User: The target is a response regulatory domain-containing protein: MPNKSLRILIADSDNDQALKIERALNQAGYFRVAPLRGNDALKGLRDAKAGVFDLLLISQKMAGGAGVDPAHYHRENAQFCHIRIYQDADALIAHLVAIMKNIDPPERI

The starting design is an antibody Fv: VH: QVQLVQSGAEVKKPGSSVKVSCKASGYSFIFRGISWVRQAPGQGLEWIGGIEPVFNEANYNAKFQGRVTITVDKSTTTAYMELSSLRSEDTAVYFCARYDLDPRSRYLDVWGQGTTVTVSS VL: DIQMTQSPSSLSASVGDRVTITCKASQSIISKLAWYQQKPGKAPKFLIYAASSRASGVPDRFSGSGSGTDFTLTISSLQPEDFATYFCQQYREISWTFGQGTKLEIK

Predicted complex (target, then binder):
């Protein structure tokens, strides 16, 4: 069974995108989700410290635009154990089960 | 300026409940925890419980489990502590205090002014 | 729960004195110890964290030391505004616990 206890931060300047992703995570059994919306997203990212969040879900726009290198972004934001950069909520949600399996694999007997 | 402002003094009868508010300002409310600590007259400090607004997760001192509920309203950046089945020994000053969510930094860096709760017949 | 024991319970001192307050934990808290100052009718004021680090705005005359189970708060040259009750607090594990306090009175 997946742990389901992951602390998840969503950073997206679009409130509707952040809410859509939160709902999809809740439907998958993840309730430790903090959507940062609008202007609060930038402030929240600056205030996030190591050990508070396991997973950052961040829009490509907020991460630096279309040219952002995910590996470089992660090195600059090492306070997060896992980072996933997405173009839009629907694209992320379409792959959410596979993403969460990699990050929160079922416990082995 | 970081501030925690608490609701006013309360006088209550035994068996009733009290709900104290703690309004936070000057910082990103959801990224810091709020603890509740009380001090009976002439006594030391006692941790009641706390809440982490980012995940709406509360933890309680086992002594108070079943009688205390700690909640937050993120839209008004306010924390609440409700203590039920009041007894005379619950007479105390109740403080809210802020803590960092980093496990290495769980000290109480900003305190509210305190709320006096008196429980008498 | 980790029990915190302060000594002395009270002491009298004069302006200019060096005073030392101790705090003992019932088990190791590494250095996860804070000190607070409280004046009558007021909320506690944050002084020291991580056993020895001063909070912002705290005068140099306040210093903390120790690790493991034994901790000390020292005021090197007592000022009139320092007469208060001092509390230690462990933050190693829930439930957070405080020492019973040390009342510092003017002689």
């Amino acid at each position: 069974m997946p742990n389901k206890s992951l602390r998840i931060l969503i950073a997206d300047s679009d409130n509707d995108q952040a809410l859509k992703i939160e709902r999809a995570l809740n439907q998958a059994g993840y309730f430790r989700v903090a959507p940062l919306r609008g202007n609060d997203a930038l402030k929240g990212l600056r205030d996030a410290k190591a050990g508070v969040f396991d997973l950052l879900l961040i829009s490509q726009k907020m991460a630096g635009g279309a040219g952002v290198d995910p590996a470089h972004y992660h090195r600059e934001n090492a306070q997060f154990c896992h980072i996933r950069i997405y173009q839009d909520a629907d694209a992320l949600i379409a792959h959410l089960v596979a993403i969460m399996k990699n990050i929160d694999p079922p416990e082995r007997i | 300026q970081v501030q925690l402002v608490q609701s006013g003094a309360e006088v209550k009868k035994p068996g009733s409940s009290v709900k104290v508010s703690c309004k936070a300002s000057g910082y990103s409310f959801i990224f810091r925890g709020i603890s509740w600590v009380r001090q009976a007259p002439g006594q030391g400090l006692e941790w009641i419980g706390g809440i982490e607004p980012v995940f709406n997760e509360a933890n309680y001192n086992a002594k108070f489990q079943g009688r205390v509920t700690i909640t937050v309203d993120k839209s008004t950046t306010t924390a609440y502590m409700e203590l039920s089945s009041l007894r005379s020994e619950d007479t105390a000053v109740y403080f809210c205090a802020r803590y960092d969510l980093d496990p290495r930094s769980r000290y109480l860096d900003v305190w509210g002014q305190g709320t006096t709760v008196t429980v008498s017949s | 729960d980790i029990q915190m024991t302060q000594s002395p319970s009270s002491l009298s001192a004069s302006v200019g004195d060096r005073v030392t307050i101790t705090c003992k934990a019932s088990q190791s808290i590494i250095s996860k110890l804070a000190w607070y100052q409280q004046k009558p009718g007021k909320a506690p004021k944050f002084l020291i964290y991580a056993a020895s680090s001063r909070a912002s705005g705290v005068p140099d005359r306040f210093s903390g030391s120790g690790s493991g189970t034994d901790f000390t708060l020292t005021i090197s040259s007592l000022q009139p505004e320092d007469f208060a009750t001092y509390f230690c607090q462990q933050y190693r594990e829930i439930s957070w616990t405080f020492g019973q306090g040390t009342k510092l009175e003017i002689k």

How does it sit on the target?

Advisor: All structures and outcomes here are computed predictions, not measurements. Numbering runs sequentially along each chain.

The heavy chain makes the contacts. Heavy Phe31, Val54 and Phe55 gather around target Phe53, while heavy Leu101 rests on target Val52. Heavy Glu52 and Glu57 form salt bridges with target Arg7 and Arg32, respectively. Heavy Ser28 hydrogen-bonds to target Asp47, and heavy Arg106 lies near the like-charged target Arg7.

User: The first round puts tryptophan in place of heavy Glu57, the CDR-H2 partner of target Arg32. Is that predicted to improve on the starting design?

Advisor: No, it is roughly equal, so the start remains the parent, the best design so far. Tryptophan lies against target Arg32, which now pairs with heavy Glu52. These contacts may offset the lost bridge.

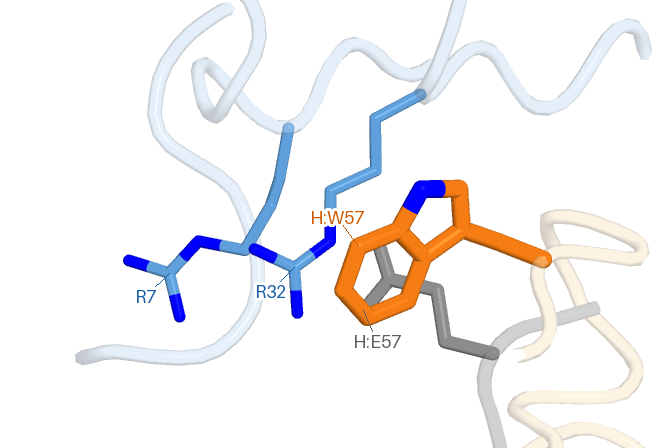
Tryptophan in place of heavy Glu57, with the old side chain gray, the new one orange, and target Arg7 and Arg32 blue. Here and below, any dashes link polar atoms that lie close in one sampled model; some don't hold up in repeat predictions, and the text doesn't count them.

User: Heavy Phe55 touches target Arg7, Arg32, Val33 and Phe53, while heavy Asp102 grazes target Ala50 and Val52. With histidine in place of Phe55 and glutamate in place of Asp102, is the design expected to keep, gain or lose binding?

Advisor: It is likely to lose binding. No reliable pose emerges. The more polar histidine may suit that patch poorly, but either mutation could be responsible.

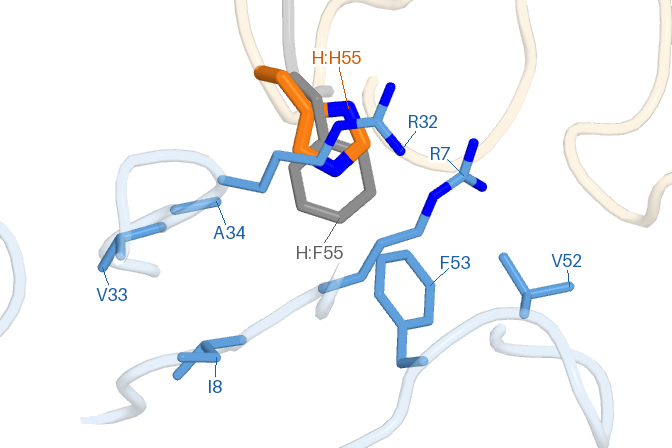
Histidine in place of heavy Phe55, with target residues including Arg7, Arg32 and Phe53.

User: Does methionine in place of that same heavy Phe55, with serine in place of heavy Leu101, which touches target Val52, enhance predicted affinity?

Advisor: No, it is diminished, and the binder's placement is uncertain. Giving up both an aromatic ring and a leucine plausibly costs nonpolar packing.

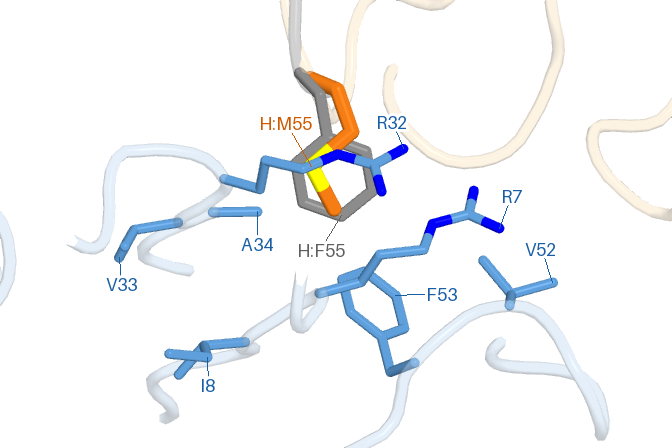
Methionine in place of heavy Phe55, with target residues including Arg7, Val33 and Phe53.

User: In CDR-H1, heavy Ile30 brushes target Leu36, and heavy Phe31 meets target Leu36, Gly44 and Phe53. Would glutamine in place of Ile30 and tryptophan in place of Phe31 compromise the modelled hold?

Advisor: Yes, they likely would. There is no dependable pose to explain why. Tryptophan may be too bulky here, though its effect is not separated from glutamine's.

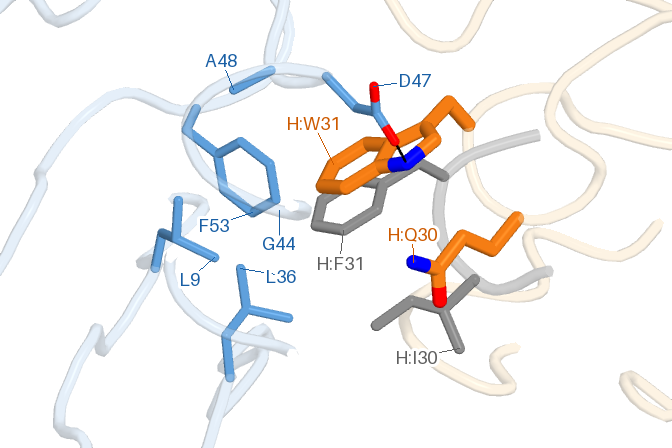
Glutamine and tryptophan in place of heavy Ile30 and Phe31, with target residues including Leu36, Gly44 and Phe53.

User: Take isoleucine in place of heavy Leu101, the CDR-H3 residue on target Val52. Is the predicted effect on affinity positive, negative or null?

Advisor: About null, so the parent stays. Isoleucine touches target Val52 and Phe53 and makes a backbone hydrogen bond to target Arg7. The added contacts bring no clear advantage, suggesting that either hydrophobic isomer serves.

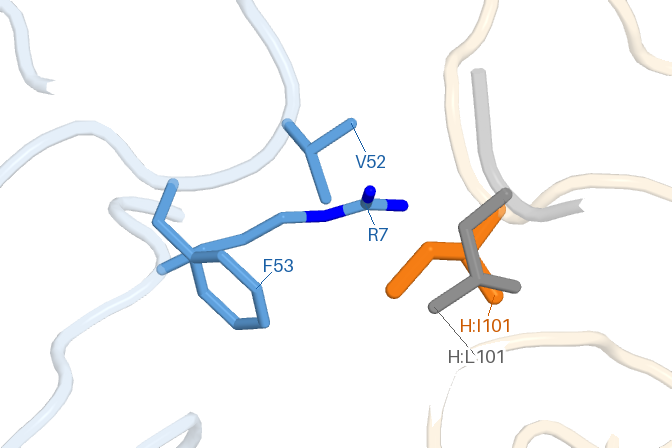
Isoleucine in place of heavy Leu101, with target Arg7, Val52 and Phe53.

User: Heavy Val54 in CDR-H2 leans on target Phe53. Is isoleucine in place of Val54 predicted to be an improvement on the parent?

Advisor: Yes, a large improvement, and this becomes the parent. Isoleucine keeps target Phe53 and also reaches Leu9 and Ala34 on the target's strands. Its extra carbon probably fills nonpolar space that valine leaves open.

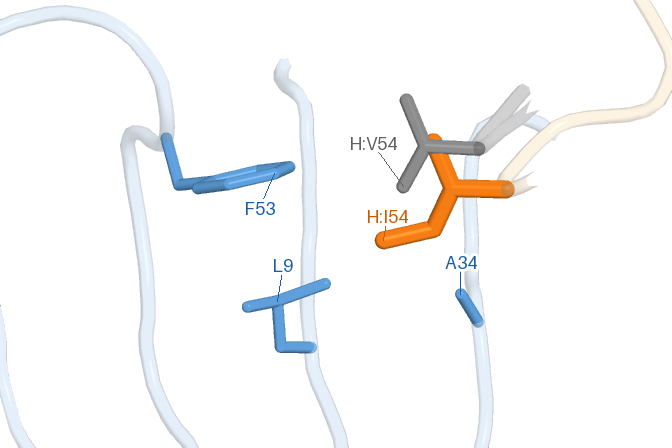
Isoleucine in place of heavy Val54, with target Leu9, Ala34 and Phe53.

User: In this parent, heavy Asp100 lies against target Lys49 in a salt bridge, while light Ile30 in CDR-L1 has no lasting target contact. With serine in place of each, should I expect binding to be kept, gained or lost?

Advisor: A gain is predicted, and both mutations carry forward. Neither serine steadily touches the target, but heavy Leu101 now meets target Ala48, and heavy Pro103 meets target Arg7 and Val52. CDR-H3 may settle differently, though neither mutation can take the credit alone.

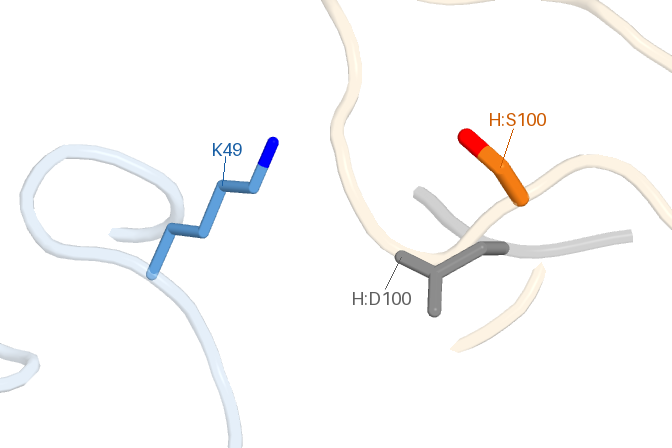
Serine in place of heavy Asp100, with target Lys49.

User: Heavy Arg104 skims target Ala50, Gly51 and Val52, while heavy Tyr107 and light Trp96 make no stable target contact. Do aspartate in place of Arg104, glutamine in place of Tyr107 and serine in place of Trp96 enhance computed affinity?

Advisor: No, it is diminished. None of the new residues engages the target steadily. The contacts gained in the previous round disappear, although heavy Phe55 reaches target Leu9 and heavy Leu101 gains a backbone hydrogen bond to target Arg7. The mutations may act indirectly, through the shape of CDR-H3.

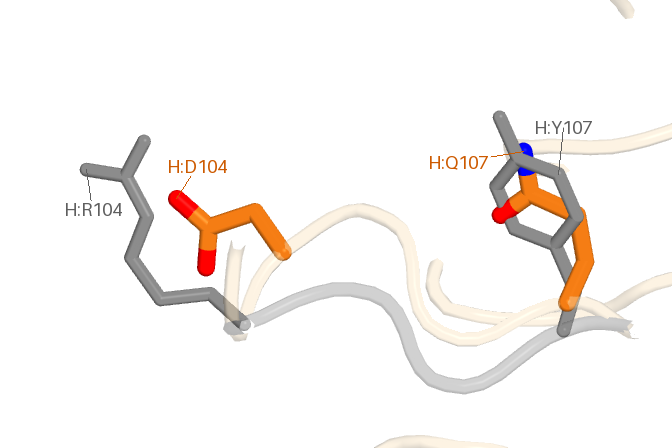
Aspartate and glutamine in place of heavy Arg104 and Tyr107, with the old binder laid onto the new pose.

User: Would arginine in place of heavy Glu57, still bridged to target Arg32, compromise the predicted hold?

Advisor: Yes, it likely would. A positive charge now faces target Arg32, and heavy Arg106 sits near target Arg7. Heavy Glu52 picks up a bridge to target Arg32, apparently without compensating. Since tryptophan is tolerated here in the starting design, repulsion is a likelier cause than the missing glutamate alone.

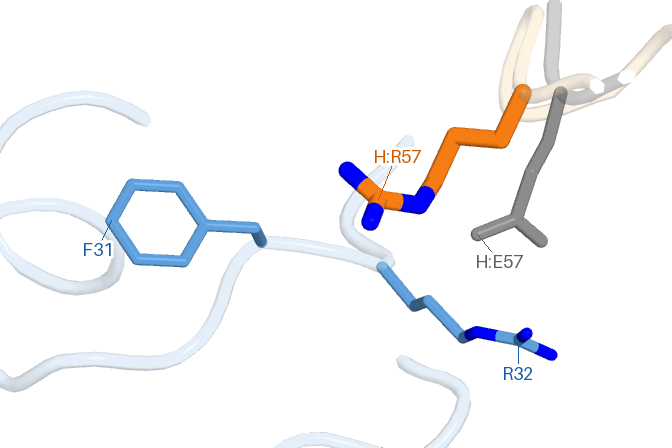
Arginine in place of heavy Glu57, with the target's Phe31 and Arg32.

User: Heavy Leu101 touches target Ala48, heavy Asp102 grazes target Lys49 and Val52, and heavy Pro103 rests on target Arg7 and Val52. With tyrosine, phenylalanine and valine in their respective places, is the predicted effect positive, negative or null?

Advisor: Strongly negative, with no trustworthy pose. The aromatic rings may crowd the target's loop, and losing proline may loosen CDR-H3, but these causes cannot be separated.

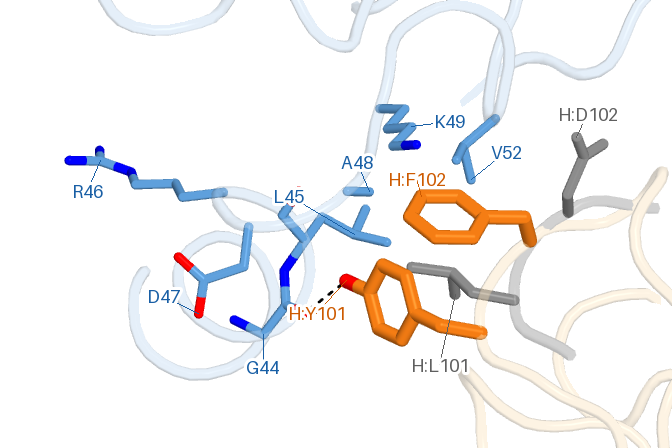
Tyrosine and phenylalanine in place of heavy Leu101 and Asp102, with target residues including Ala48, Lys49 and Val52.

User: Light Lys32 in CDR-L1 has no persistent target contact. Is asparagine in place of Lys32 predicted to be an improvement?

Advisor: No, it is roughly equal and is not kept. Asparagine does not engage the target either, which probably explains why little changes.

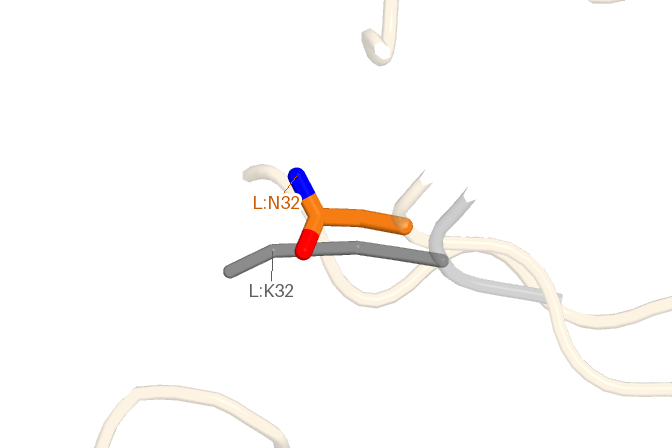
Asparagine in place of light Lys32, with no target residue near enough to draw.

User: Light Trp96 in CDR-L3 also lacks a steady contact. Is serine in place of Trp96, on its own, expected to keep, gain or lose binding?

Advisor: It is likely to keep it, and the parent is unchanged. Serine likewise finds no lasting partner on the target. This suggests that it does not by itself explain the loss seen alongside heavy Asp104 and Gln107.

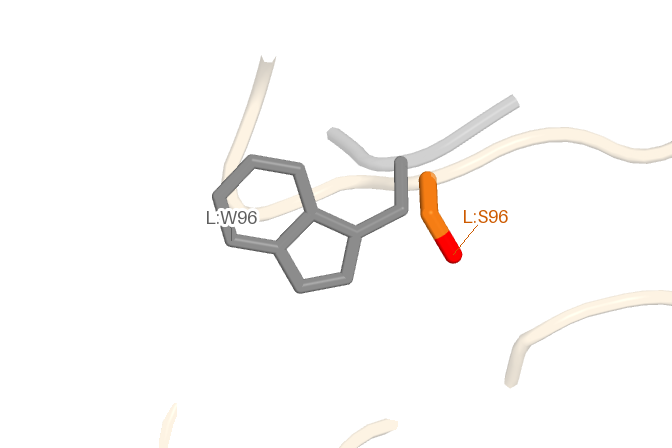
Serine in place of light Trp96, with no target residue near enough to draw.

User: Now combine those two light mutations with aspartate in place of heavy Arg104, which skims target Ala50, Gly51 and Val52. Is predicted affinity enhanced over the parent?

Advisor: Yes, it is enhanced, and all three carry forward. Heavy Asp104 and Asp102 both form salt bridges with target Lys49, and heavy Leu101 gains target Asp47. The light residues still make no steady contact.

Replacing a positive charge with an acid near lysine is a plausible reason, especially as each light mutation is neutral alone. However, Asp104 is never tried by itself, and it forms no such bridge in the round with heavy Gln107, so its surroundings seem to matter.

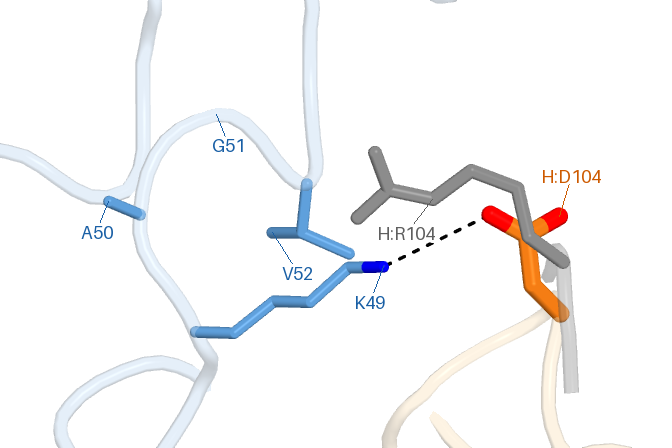
Aspartate in place of heavy Arg104, with target Lys49, Ala50, Gly51 and Val52.

User: Would tryptophan in place of heavy Pro103, which sits against target Arg7 and Val52, compromise the modelled hold?

Advisor: Yes, probably severely. Tryptophan touches the same residues, so the contacts do not explain the drop. Proline's constrained backbone may maintain a useful loop shape.

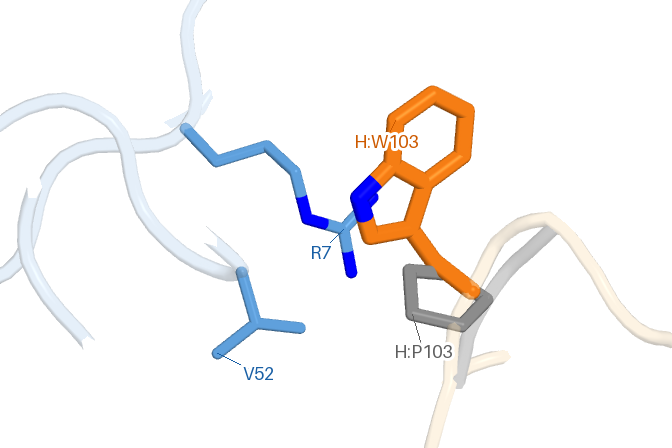
Tryptophan in place of heavy Pro103, with target Arg7 and Val52.

User: Heavy Phe31 now touches target Ala41, Gly44, Leu45 and Phe53, and heavy Phe55 touches target Arg7, Arg32, Val33, Ala34 and Phe53. Is the predicted effect of leucine in place of Phe31 and isoleucine in place of Phe55 positive, negative or null?

Advisor: Strongly negative. Leucine meets target Leu36 and Leu45, and isoleucine only target Arg32. The pose shifts, and despite some new contacts, heavy Glu52 loses its bridge to target Arg7 while heavy Ile54 leaves target Leu9 and Ala34. Hydrophobicity alone seems insufficient, and at least one of the flat rings probably seats the binder.

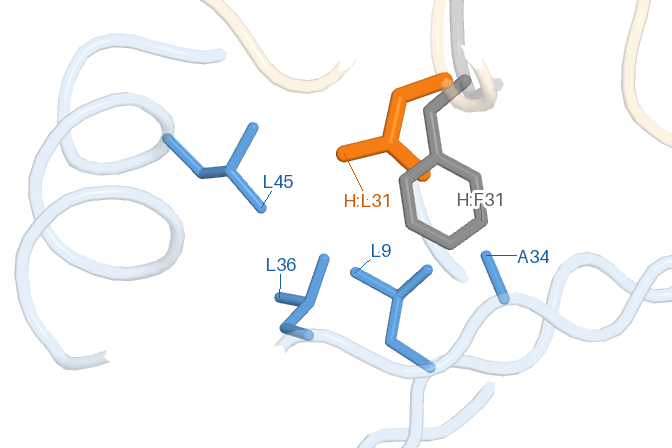
Leucine in place of heavy Phe31, with target Leu9, Ala34, Leu36 and Leu45 and the old binder laid onto the new pose.

User: Which design comes out best overall?

Advisor: The current parent: VH: QVQLVQSGAEVKKPGSSVKVSCKASGYSFIFRGISWVRQAPGQGLEWIGGIEPIFNEANYNAKFQGRVTITVDKSTTTAYMELSSLRSEDTAVYFCARYSLDPDSRYLDVWGQGTTVTVSS VL: DIQMTQSPSSLSASVGDRVTITCKASQSISSNLAWYQQKPGKAPKFLIYAASSRASGVPDRFSGSGSGTDFTLTISSLQPEDFATYFCQQYREISSTFGQGTKLEIK

It carries heavy Ile54, Ser100 and Asp104, and light Ser30, Asn32 and Ser96. It is predicted to bind far better than the start, with a confidently modelled interface.

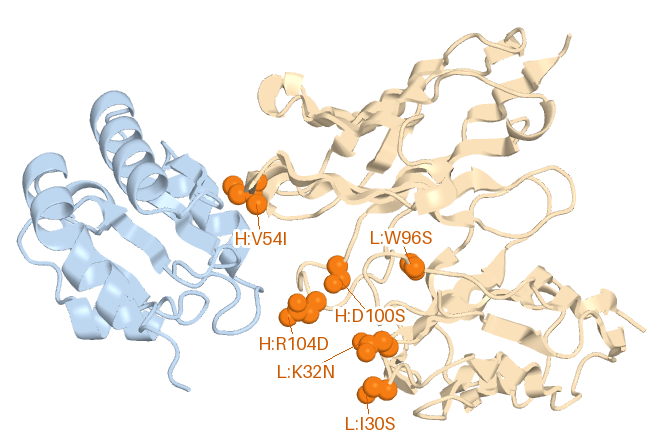
The final complex, with the target pale blue, the binder pale orange and side chains that differ from the start as orange spheres.

User: What does this target want from a binder?

Advisor: The predictions favor a nonpolar core, with heavy Phe31 against the target's helix, heavy Phe55 sharing target Phe53 with it, and heavy Ile54 reaching target Leu9 and Ala34. That isoleucine is the clearest single gain.

Around the core, they favor acids facing the target's bases: heavy Glu52 for Arg7, heavy Glu57 for Arg32, and heavy Asp102 and Asp104 for Lys49. In CDR-H3, they support leucine or isoleucine at heavy 101 and proline at heavy 103.

They argue against arginine at heavy 57 and tryptophan at heavy 103. Less certainly, because those mutations come in groups, they also discourage replacing either core phenylalanine, putting aromatics at heavy 101 and 102, or giving up heavy Tyr107.